# Side-chain replacements in a minibinder against a four-helix bundle protein

A histidine on one helix of the target, a four-helix bundle protein, marked the binding site, offering a ring suited to both packing and hydrogen bonding. Beside it lay a leucine-rich loop and the acidic start of the next helix.

Target sequence: MSKTSFENLVVYQLAAQLSDEVWDIVKGWPRFERNTIGTQLVRAVDSVGANLAEGAGHGSEADNRRFVYIARGSLYEAKHWLHRAHRRGLLLADDVETLQPMMKKLFPKLNAYLNSIG

Starting minibinder, 73 residues: MSKGRSREEYERLRRINRRALEVLRTASSGAEILSRLNPEAAEAAAKIAAFLQYFDGTDNSDFLALYEEYLKQ

The predicted pose of the binder on its target:
Amino acid sequence: MSKTSFENLVVYQLAAQLSDEVWDIVKGWPRFERNTIGTQLVRAVDSVGANLAEGAGHGSEADNRRFVYIARGSLYEAKHWLHRAHRRGLLLADDVETLQPMMKKLFPKLNAYLNSIG
Amino acid sequence: MSKGRSREEYERLRRINRRALEVLRTASSGAEILSRLNPEAAEAAAKIAAFLQYFDGTDNSDFLALYEEYLKQ
Repeated sequence: MSKTSFENLVVYQLAAQLSDEVWDIVKGWPRFERNTIGTQLVRAVDSVGANLAEGAGHGSEADNRRFVYIARGSLYEAKHWLHRAHRRGLLLADDVETLQPMMKKLFPKLNAYLNSIG
Repeated sequence: MSKGRSREEYERLRRINRRALEVLRTASSGAEILSRLNPEAAEAAAKIAAFLQYFDGTDNSDFLALYEEYLKQ
């Protein structure tokens, strides 16, 4: 098979795109910030896609919903760290311009996916 | 996806971003924001203001309206 079921999910694709963008941004940060807030932010955003993938691999809708809830929690955590990074001057204006529409789109898509299970 | 900015360009852009943030936080009006920033910093401030409005509801709509008018000149 050319793709697994989770790779076809729009919400997964958006989460992966956000993960890749955050990775590129954090790699450019100074060492202290990269190793502290950068670590937290990358972990949180990568957990969104990872939990969506894990949920899609389970055989029951209840288990899938559980992992999608966890993914949503990770997205809220990622939003928190993005706000901290912004307040600390780590996000350049171009970073903000890229990330804002991705975050704005991902939350509703994740909620829509959660509601579609069952 | 080309290689990113040099360290010097990154630090320059970060100083612009910090200046924009400082003015957004301390100015009493959109007119003051626009008057205190050079064109590059004003552009950064406009992007930052939209981000703040989306994430925590901070409203700089008076500045954004003035900045849009400034761009028409």

All structures were modeled rather than measured, so every effect on binding is a prediction. Each step made one or two replacements in the working design, the best binder up to that point, and was compared with it.

At the start, binder helix 1 ran past the target loop containing Leu92. Binder helix 3 lay against the target histidine, His86, and the neighboring helix from Ala93 to Lys104.

## The acidic edge and the target loops

In step 1, binder Lys47 to Tyr left computed binding about the same. On helix 3, the lysine had formed salt bridges with target Asp94 and Glu97. Tyrosine gave these up but kept the packing against Ala93 and Glu97 and reached Val96, which may have offset the loss. Lys47 was retained.

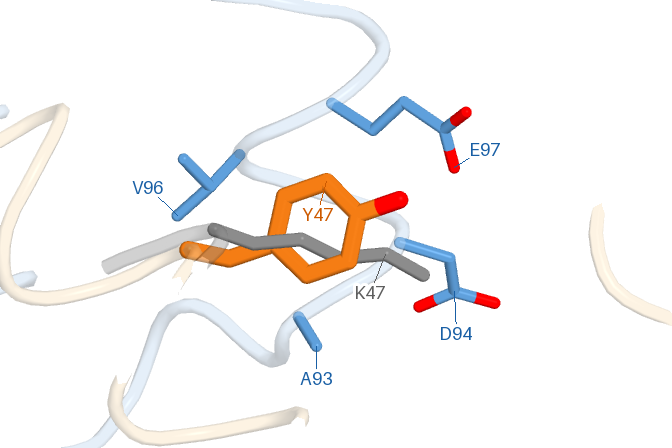
Binder Lys47 to Tyr, with the old side chain in gray, the new one in orange, and target Ala93, Asp94, Val96 and Glu97 in blue. Only one of the repeated predictions is pictured each time, with dashes for its possible hydrogen bonds; a bond that most other predictions lack is treated as absent in the text.

Step 2 combined binder Tyr10 to Arg with Phe55 to Ile and gave a poorer predicted binder. Tyr10, on helix 1, had rested against target Pro30 and Leu92, and Phe55, on helix 3, against Lys79, His83 and Met103. The variant could not be placed reliably on the target, and neither replacement could be blamed alone.

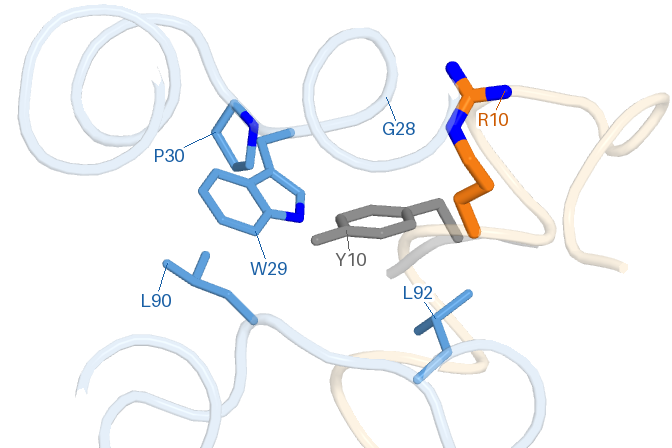
Binder Tyr10 to Arg, near target Trp29, Pro30 and Leu92.

With binder Tyr10 to Ser in step 3, computed binding went down. The modeled complex was uncertain, but a small polar serine would probably cover little of the nonpolar surface of target Pro30 and Leu92.

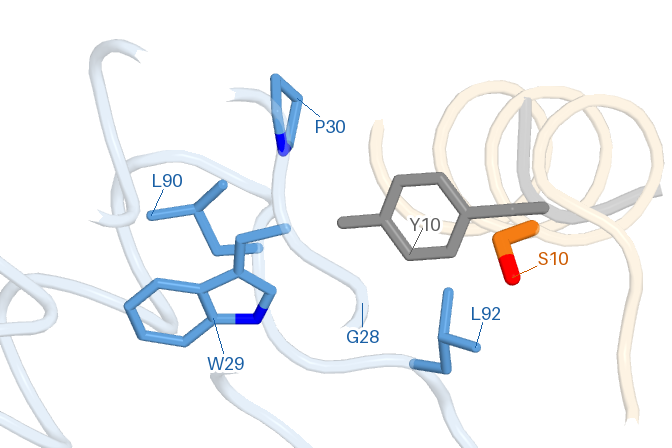
Binder Tyr10 to Ser, with target Gly28, Trp29, Pro30, Leu90 and Leu92.

Step 4, binder Tyr10 to Ile, was also predicted to bind more weakly and yielded no dependable arrangement. Nonpolar character alone was apparently insufficient, suggesting that the reach or flat face of the tyrosine ring mattered.

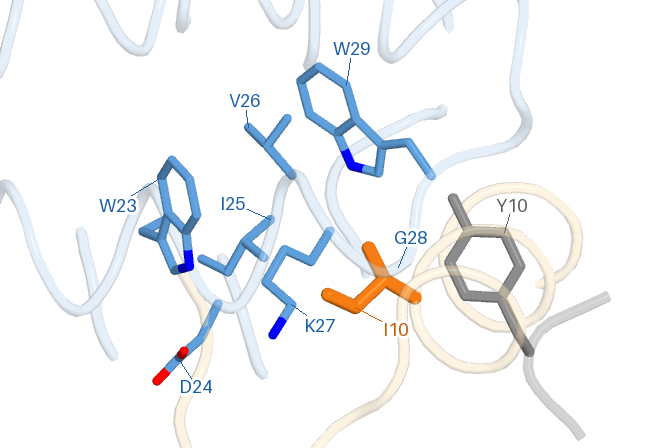
Binder Tyr10 to Ile, laid onto the earlier design's pose, with target Trp23 through Trp29.

In step 5, binder Glu11 to Arg sent computed binding sharply down. This helix 1 glutamate had only grazed target Pro30, and the variant's position was unresolved, so the contacts did not explain the cost of reversing the charge.

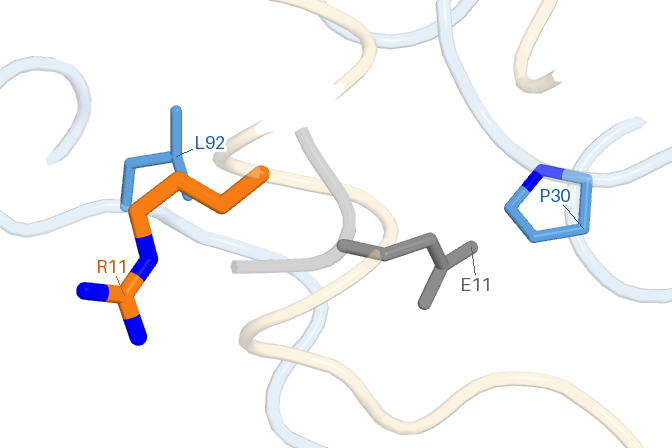
Binder Glu11 to Arg, beside target Pro30 and Leu92.

Step 6 paired binder Leu21 to Thr with Lys47 to Asn, producing a poorer predicted binder with no trustworthy placement. Leu21, on helix 1, had lightly touched target His86 and Gly89. A short, neutral asparagine could not keep the salt bridges of Lys47 and might lack tyrosine's compensating bulk, although its effect was not isolated. The starting sequence remained the working design.

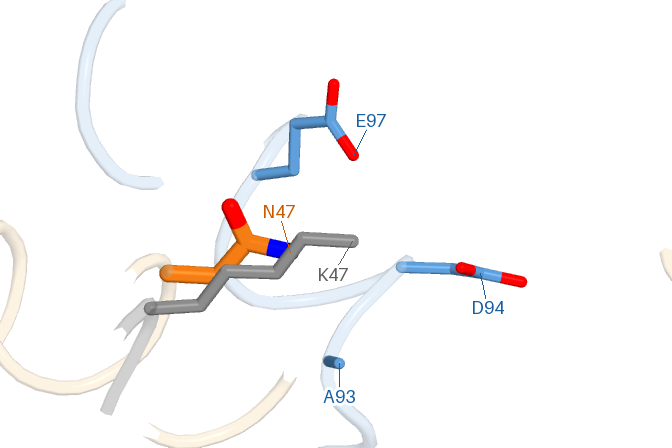
Binder Lys47 to Asn, with target Ala93, Asp94 and Glu97.

## Helix 3 and the target histidines

In step 7, binder Leu52 to Ser made computed binding go up. Leucine had packed against target His86, whereas serine hydrogen-bonded to it, and binder Phe55 now leaned on the same ring. A small polar partner appeared to suit this side of the histidine better than a bulky hydrocarbon. Ser52 entered the working design.

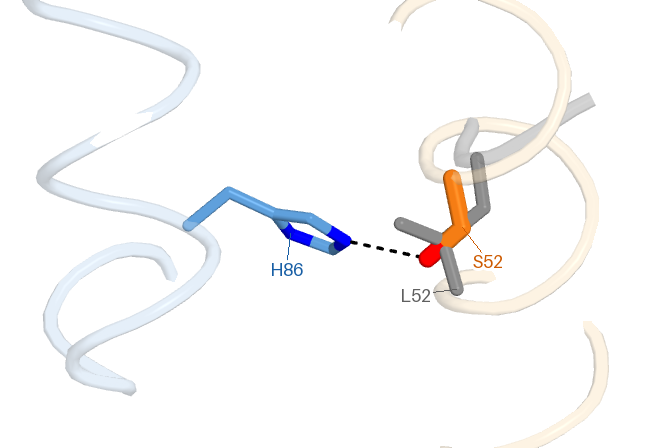
Binder Leu52 to Ser, beside target His86.

Step 8, binder Ser52 to Ala together with Phe55 to Thr, was predicted to bind more weakly. Alanine, lacking a hydroxyl, lost the hydrogen bond to target His86. Threonine touched and hydrogen-bonded to target His83 but gave up the phenylalanine's contacts with Lys79, Leu82 and His86. Either loss could have been responsible, and neither replacement was kept.

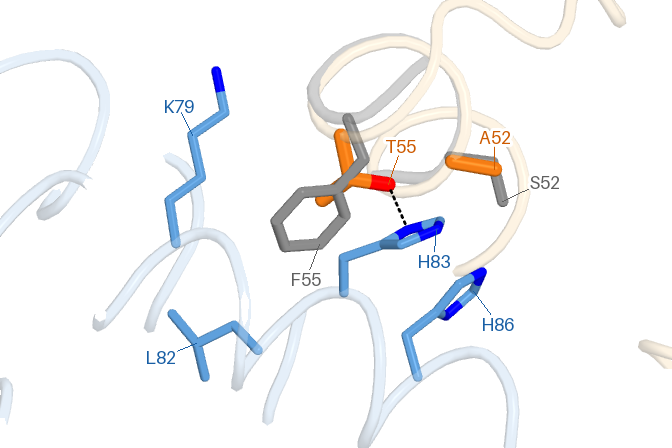
Binder Phe55 to Thr and Ser52 to Ala, with target Lys79, Leu82, His83 and His86.

Binder Phe55 to Ile, made alone in step 9, gave a far better predicted binder and was carried forward. Isoleucine stayed against target Lys79, His83 and His86 while releasing Leu82. Nearby, binder Asp56 gained a hydrogen bond to target His83, binder Tyr54 settled against target Gln100, and the backbone hydrogen bond to Gln100 shifted from binder Ala50 to Phe51. The more compact side chain may have let helix 3 seat more favorably. The same replacement had been part of step 2, where Arg10, or the absence of Ser52, may have masked its benefit.

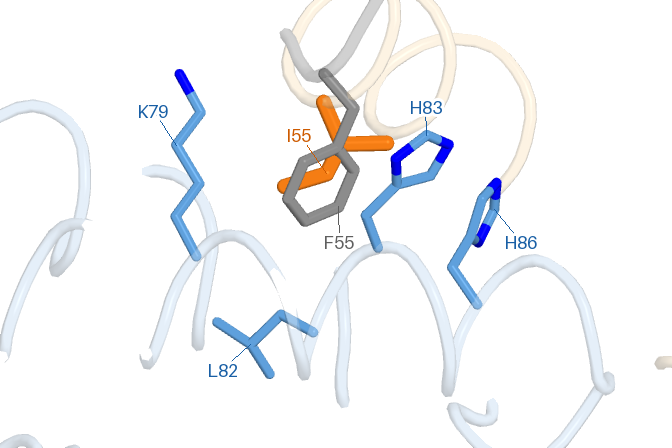
Binder Phe55 to Ile, among target Lys79, Leu82, His83 and His86.

## The rim and center of the interface

In step 10, binder Ala50 to Asp brought computed binding down. Alanine, on helix 3, had scarcely reached target Gln100, while aspartate hydrogen-bonded to it. The added contact did not account for the decline, though placing a carboxylate near an acidic target helix may have carried a cost. Ala50 stayed.

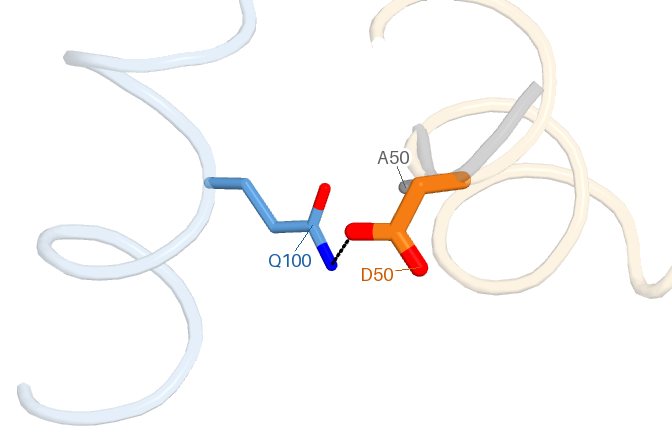
Binder Ala50 to Asp, next to target Gln100.

Step 11 joined binder Arg7 to Glu with Ala44 to Trp, and the result was a much poorer predicted binder. Position 7, on helix 1, had no consistent target contact in either form. On helix 3, tryptophan pressed against target Leu92 and Ala93, where alanine had only brushed Ala93, and binder Lys47 lost its salt bridge to target Asp94. Crowding was plausible, but the charge reversal could also have contributed.

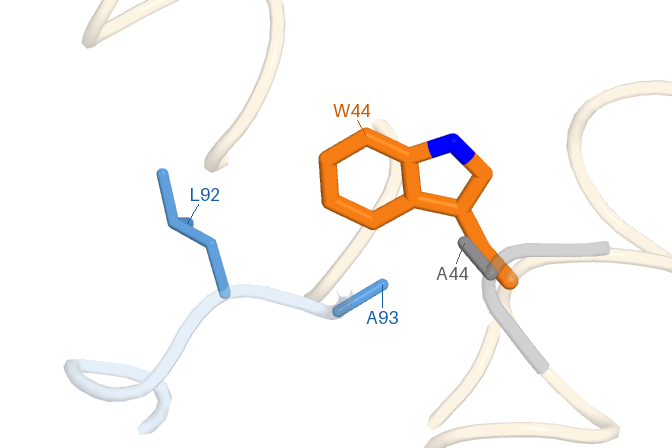
Binder Ala44 to Trp, with target Leu92 and Ala93.

Computed binding was essentially unchanged by binder Arg5 to Lys in step 12. In the loop before helix 1, arginine had formed a salt bridge with target Asp95, whereas lysine merely skimmed Leu92. That bridge seemed to contribute little, and the working design stood.

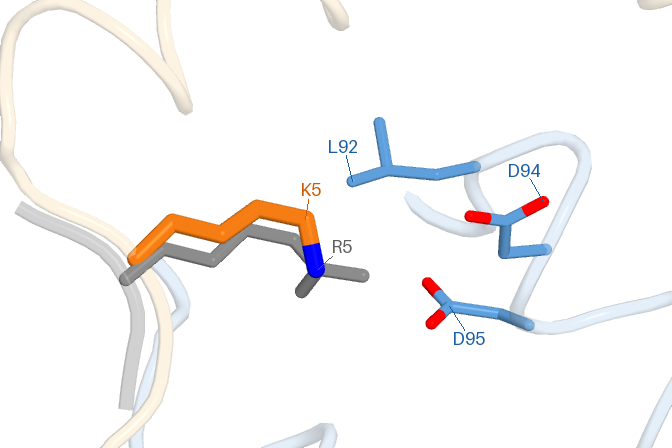
Binder Arg5 to Lys, near target Leu92, Asp94 and Asp95.

Step 13, binder Phe51 to Val, was predicted to bind far more weakly. From helix 3, the phenylalanine ring had spanned target His86, Leu91, Val96 and Gln100. Valine was probably too short to fill this largely nonpolar space, and no reliable complex emerged. Phe51 was retained.

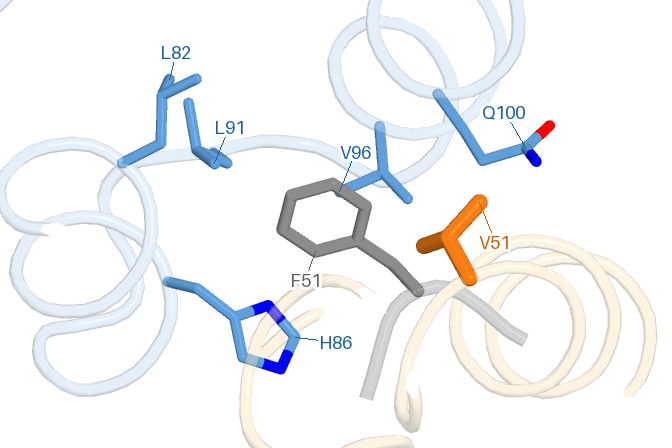
Binder Phe51 to Val, among target Leu82, His86, Leu91, Val96 and Gln100.

In step 14, binder Leu21 to His with Ile48 to Leu gave a variant predicted to bind more tightly. His21, like the leucine before it, made only glancing contact with target His86. On helix 3, Leu48 packed against target His86 and Ala93, which isoleucine had hardly reached. Leucine branches farther from the backbone and may have fitted better, but neither replacement was tested alone. Both joined the working design.

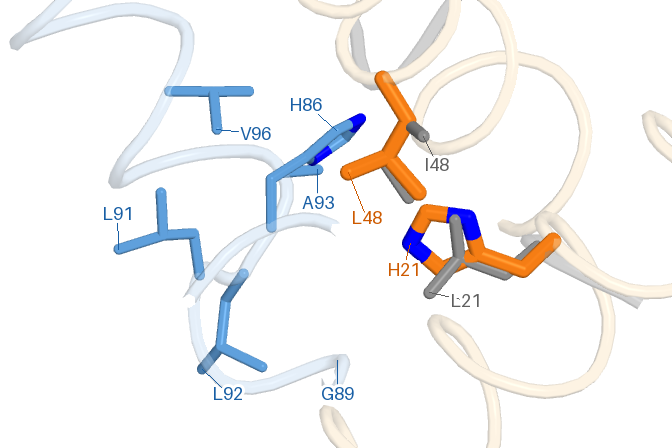
Binder Ile48 to Leu and Leu21 to His, with target His86, Gly89, Ala93 and Val96.

## The Leu92 loop and the adjoining target helix

Step 15, binder Arg14 to Tyr with Ser52 to Thr, made no clear difference to computed binding and was not adopted. On helix 1, tyrosine lay against target Leu92 as arginine had, while the threonine hydroxyl preserved the hydrogen bond to target His86. Each new residue seemed to fill its predecessor's role, although binder Leu13 lost its packing with target Leu92.

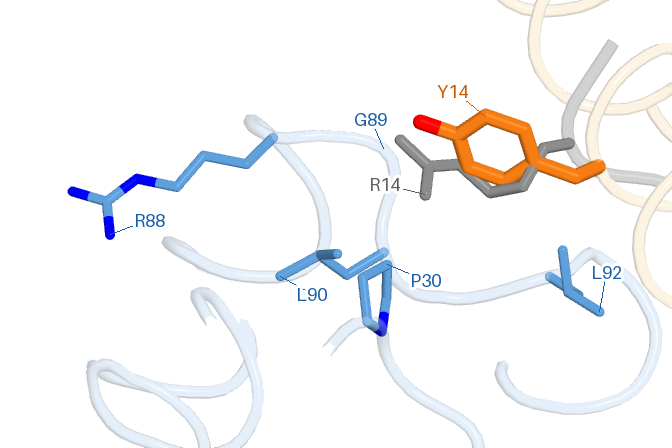
Binder Arg14 to Tyr, near target Pro30, Arg88, Gly89, Leu90 and Leu92.

After binder Ala50 to Ser in step 16, computed binding held about level. Serine added a hydrogen bond to target Gln100, as aspartate had, again without benefit, perhaps because it only replaced bonds to water. Alanine was kept.

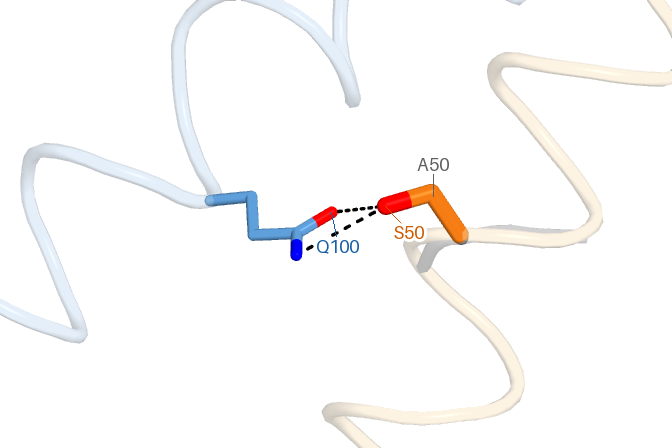
Binder Ala50 to Ser, beside target Gln100.

Step 17 combined binder Leu13 to Phe with Asn17 to Ser, both on helix 1, and computed binding went down. Phenylalanine, though larger, made less contact with target Leu92 than leucine had. Asparagine had hydrogen-bonded to the target backbone at Leu91 and Ala93, and the shorter serine kept only the bond to Ala93. Either change could have loosened the hold on this loop.

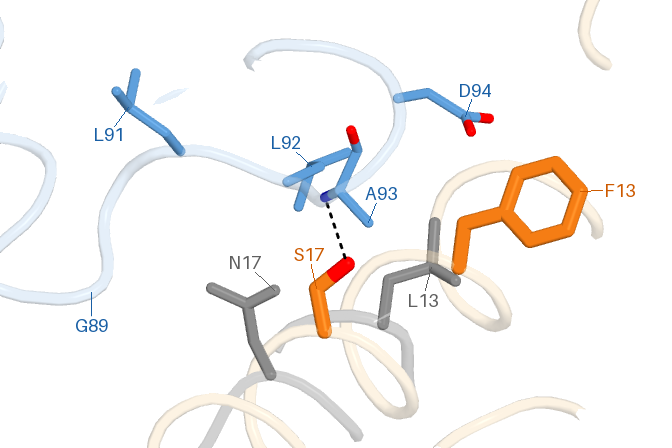
Binder Asn17 to Ser and Leu13 to Phe, with target Leu91, Leu92 and Ala93.

Binder Ala44 to Asp, in step 18, gave a comparable predicted binder and was not carried forward. Aspartate made fuller contact with target Ala93 than alanine had, so the position apparently accepted a modestly larger side chain without profiting from it.

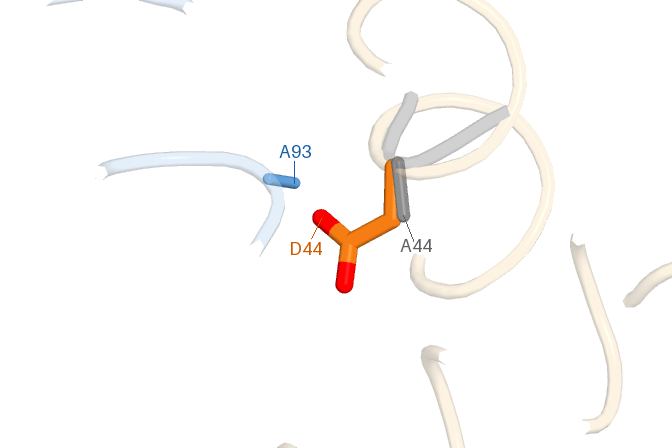
Binder Ala44 to Asp, next to target Ala93.

Step 19, binder Leu48 to Ser, was predicted to bind more weakly. The leucine's packing against target His86 and Ala93 gave way to faint contact with His86 and Val96. This single replacement supported the inference that nonpolar bulk mattered here, and Leu48 stayed.

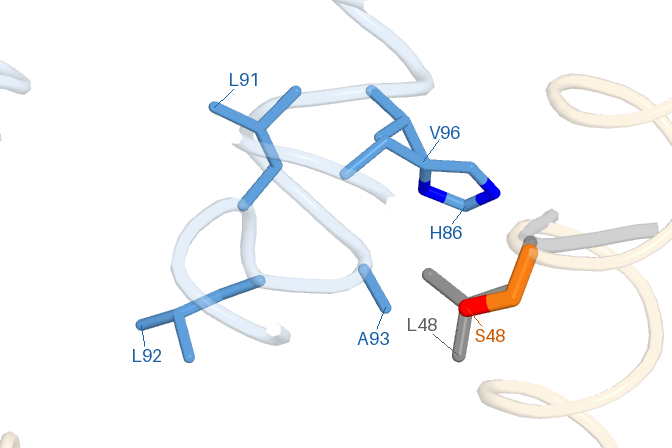
Binder Leu48 to Ser, with target His86, Leu91, Ala93 and Val96.

## The complete interface

The best design was the one reached in step 14, a far better predicted binder than the start. It carried Leu21 to His, Ile48 to Leu, Leu52 to Ser and Phe55 to Ile.

Final sequence: MSKGRSREEYERLRRINRRAHEVLRTASSGAEILSRLNPEAAEAAAKLAAFSQYIDGTDNSDFLALYEEYLKQ

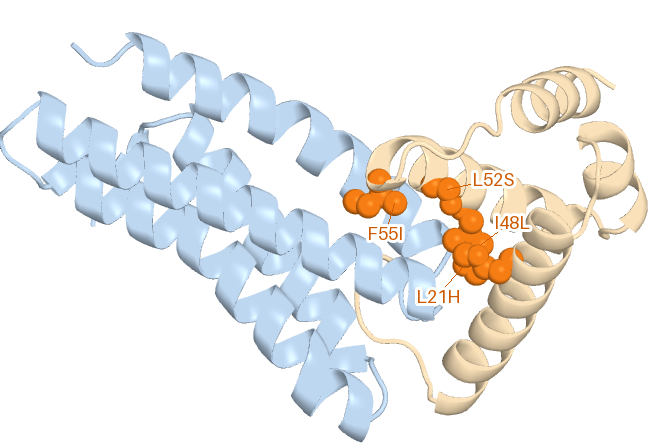
The whole final complex, with the target in pale blue, the binder in pale orange, and side chains that differ from the start as orange spheres.

The predictions favored a binder whose helix 3 met target His86 with side chains of well-matched size: an aromatic ring at 51, a leucine at 48 and a small hydroxyl-bearing residue at 52. A compact, nonpolar isoleucine at binder position 55, against target Lys79 and His83, gave the largest gain. Binder Tyr54 and Asp56 extended this surface but were never varied. On helix 1, the predictions favored keeping Tyr10 and Glu11, along with the pairing of Leu13 against target Leu92 and Asn17 bonded to the target backbone.

Binder positions 5, 14, 44, 47 and 50 each tolerated an alternative, and added hydrogen bonds from position 50 to target Gln100 brought no gain. The predictions argued against small side chains at 48 or 51, loss of the ring at 10, arginine at 11 and aspartate at 50. Less certainly, because they were tested only alongside other replacements, they also disfavored tryptophan at 44 and threonine at 55.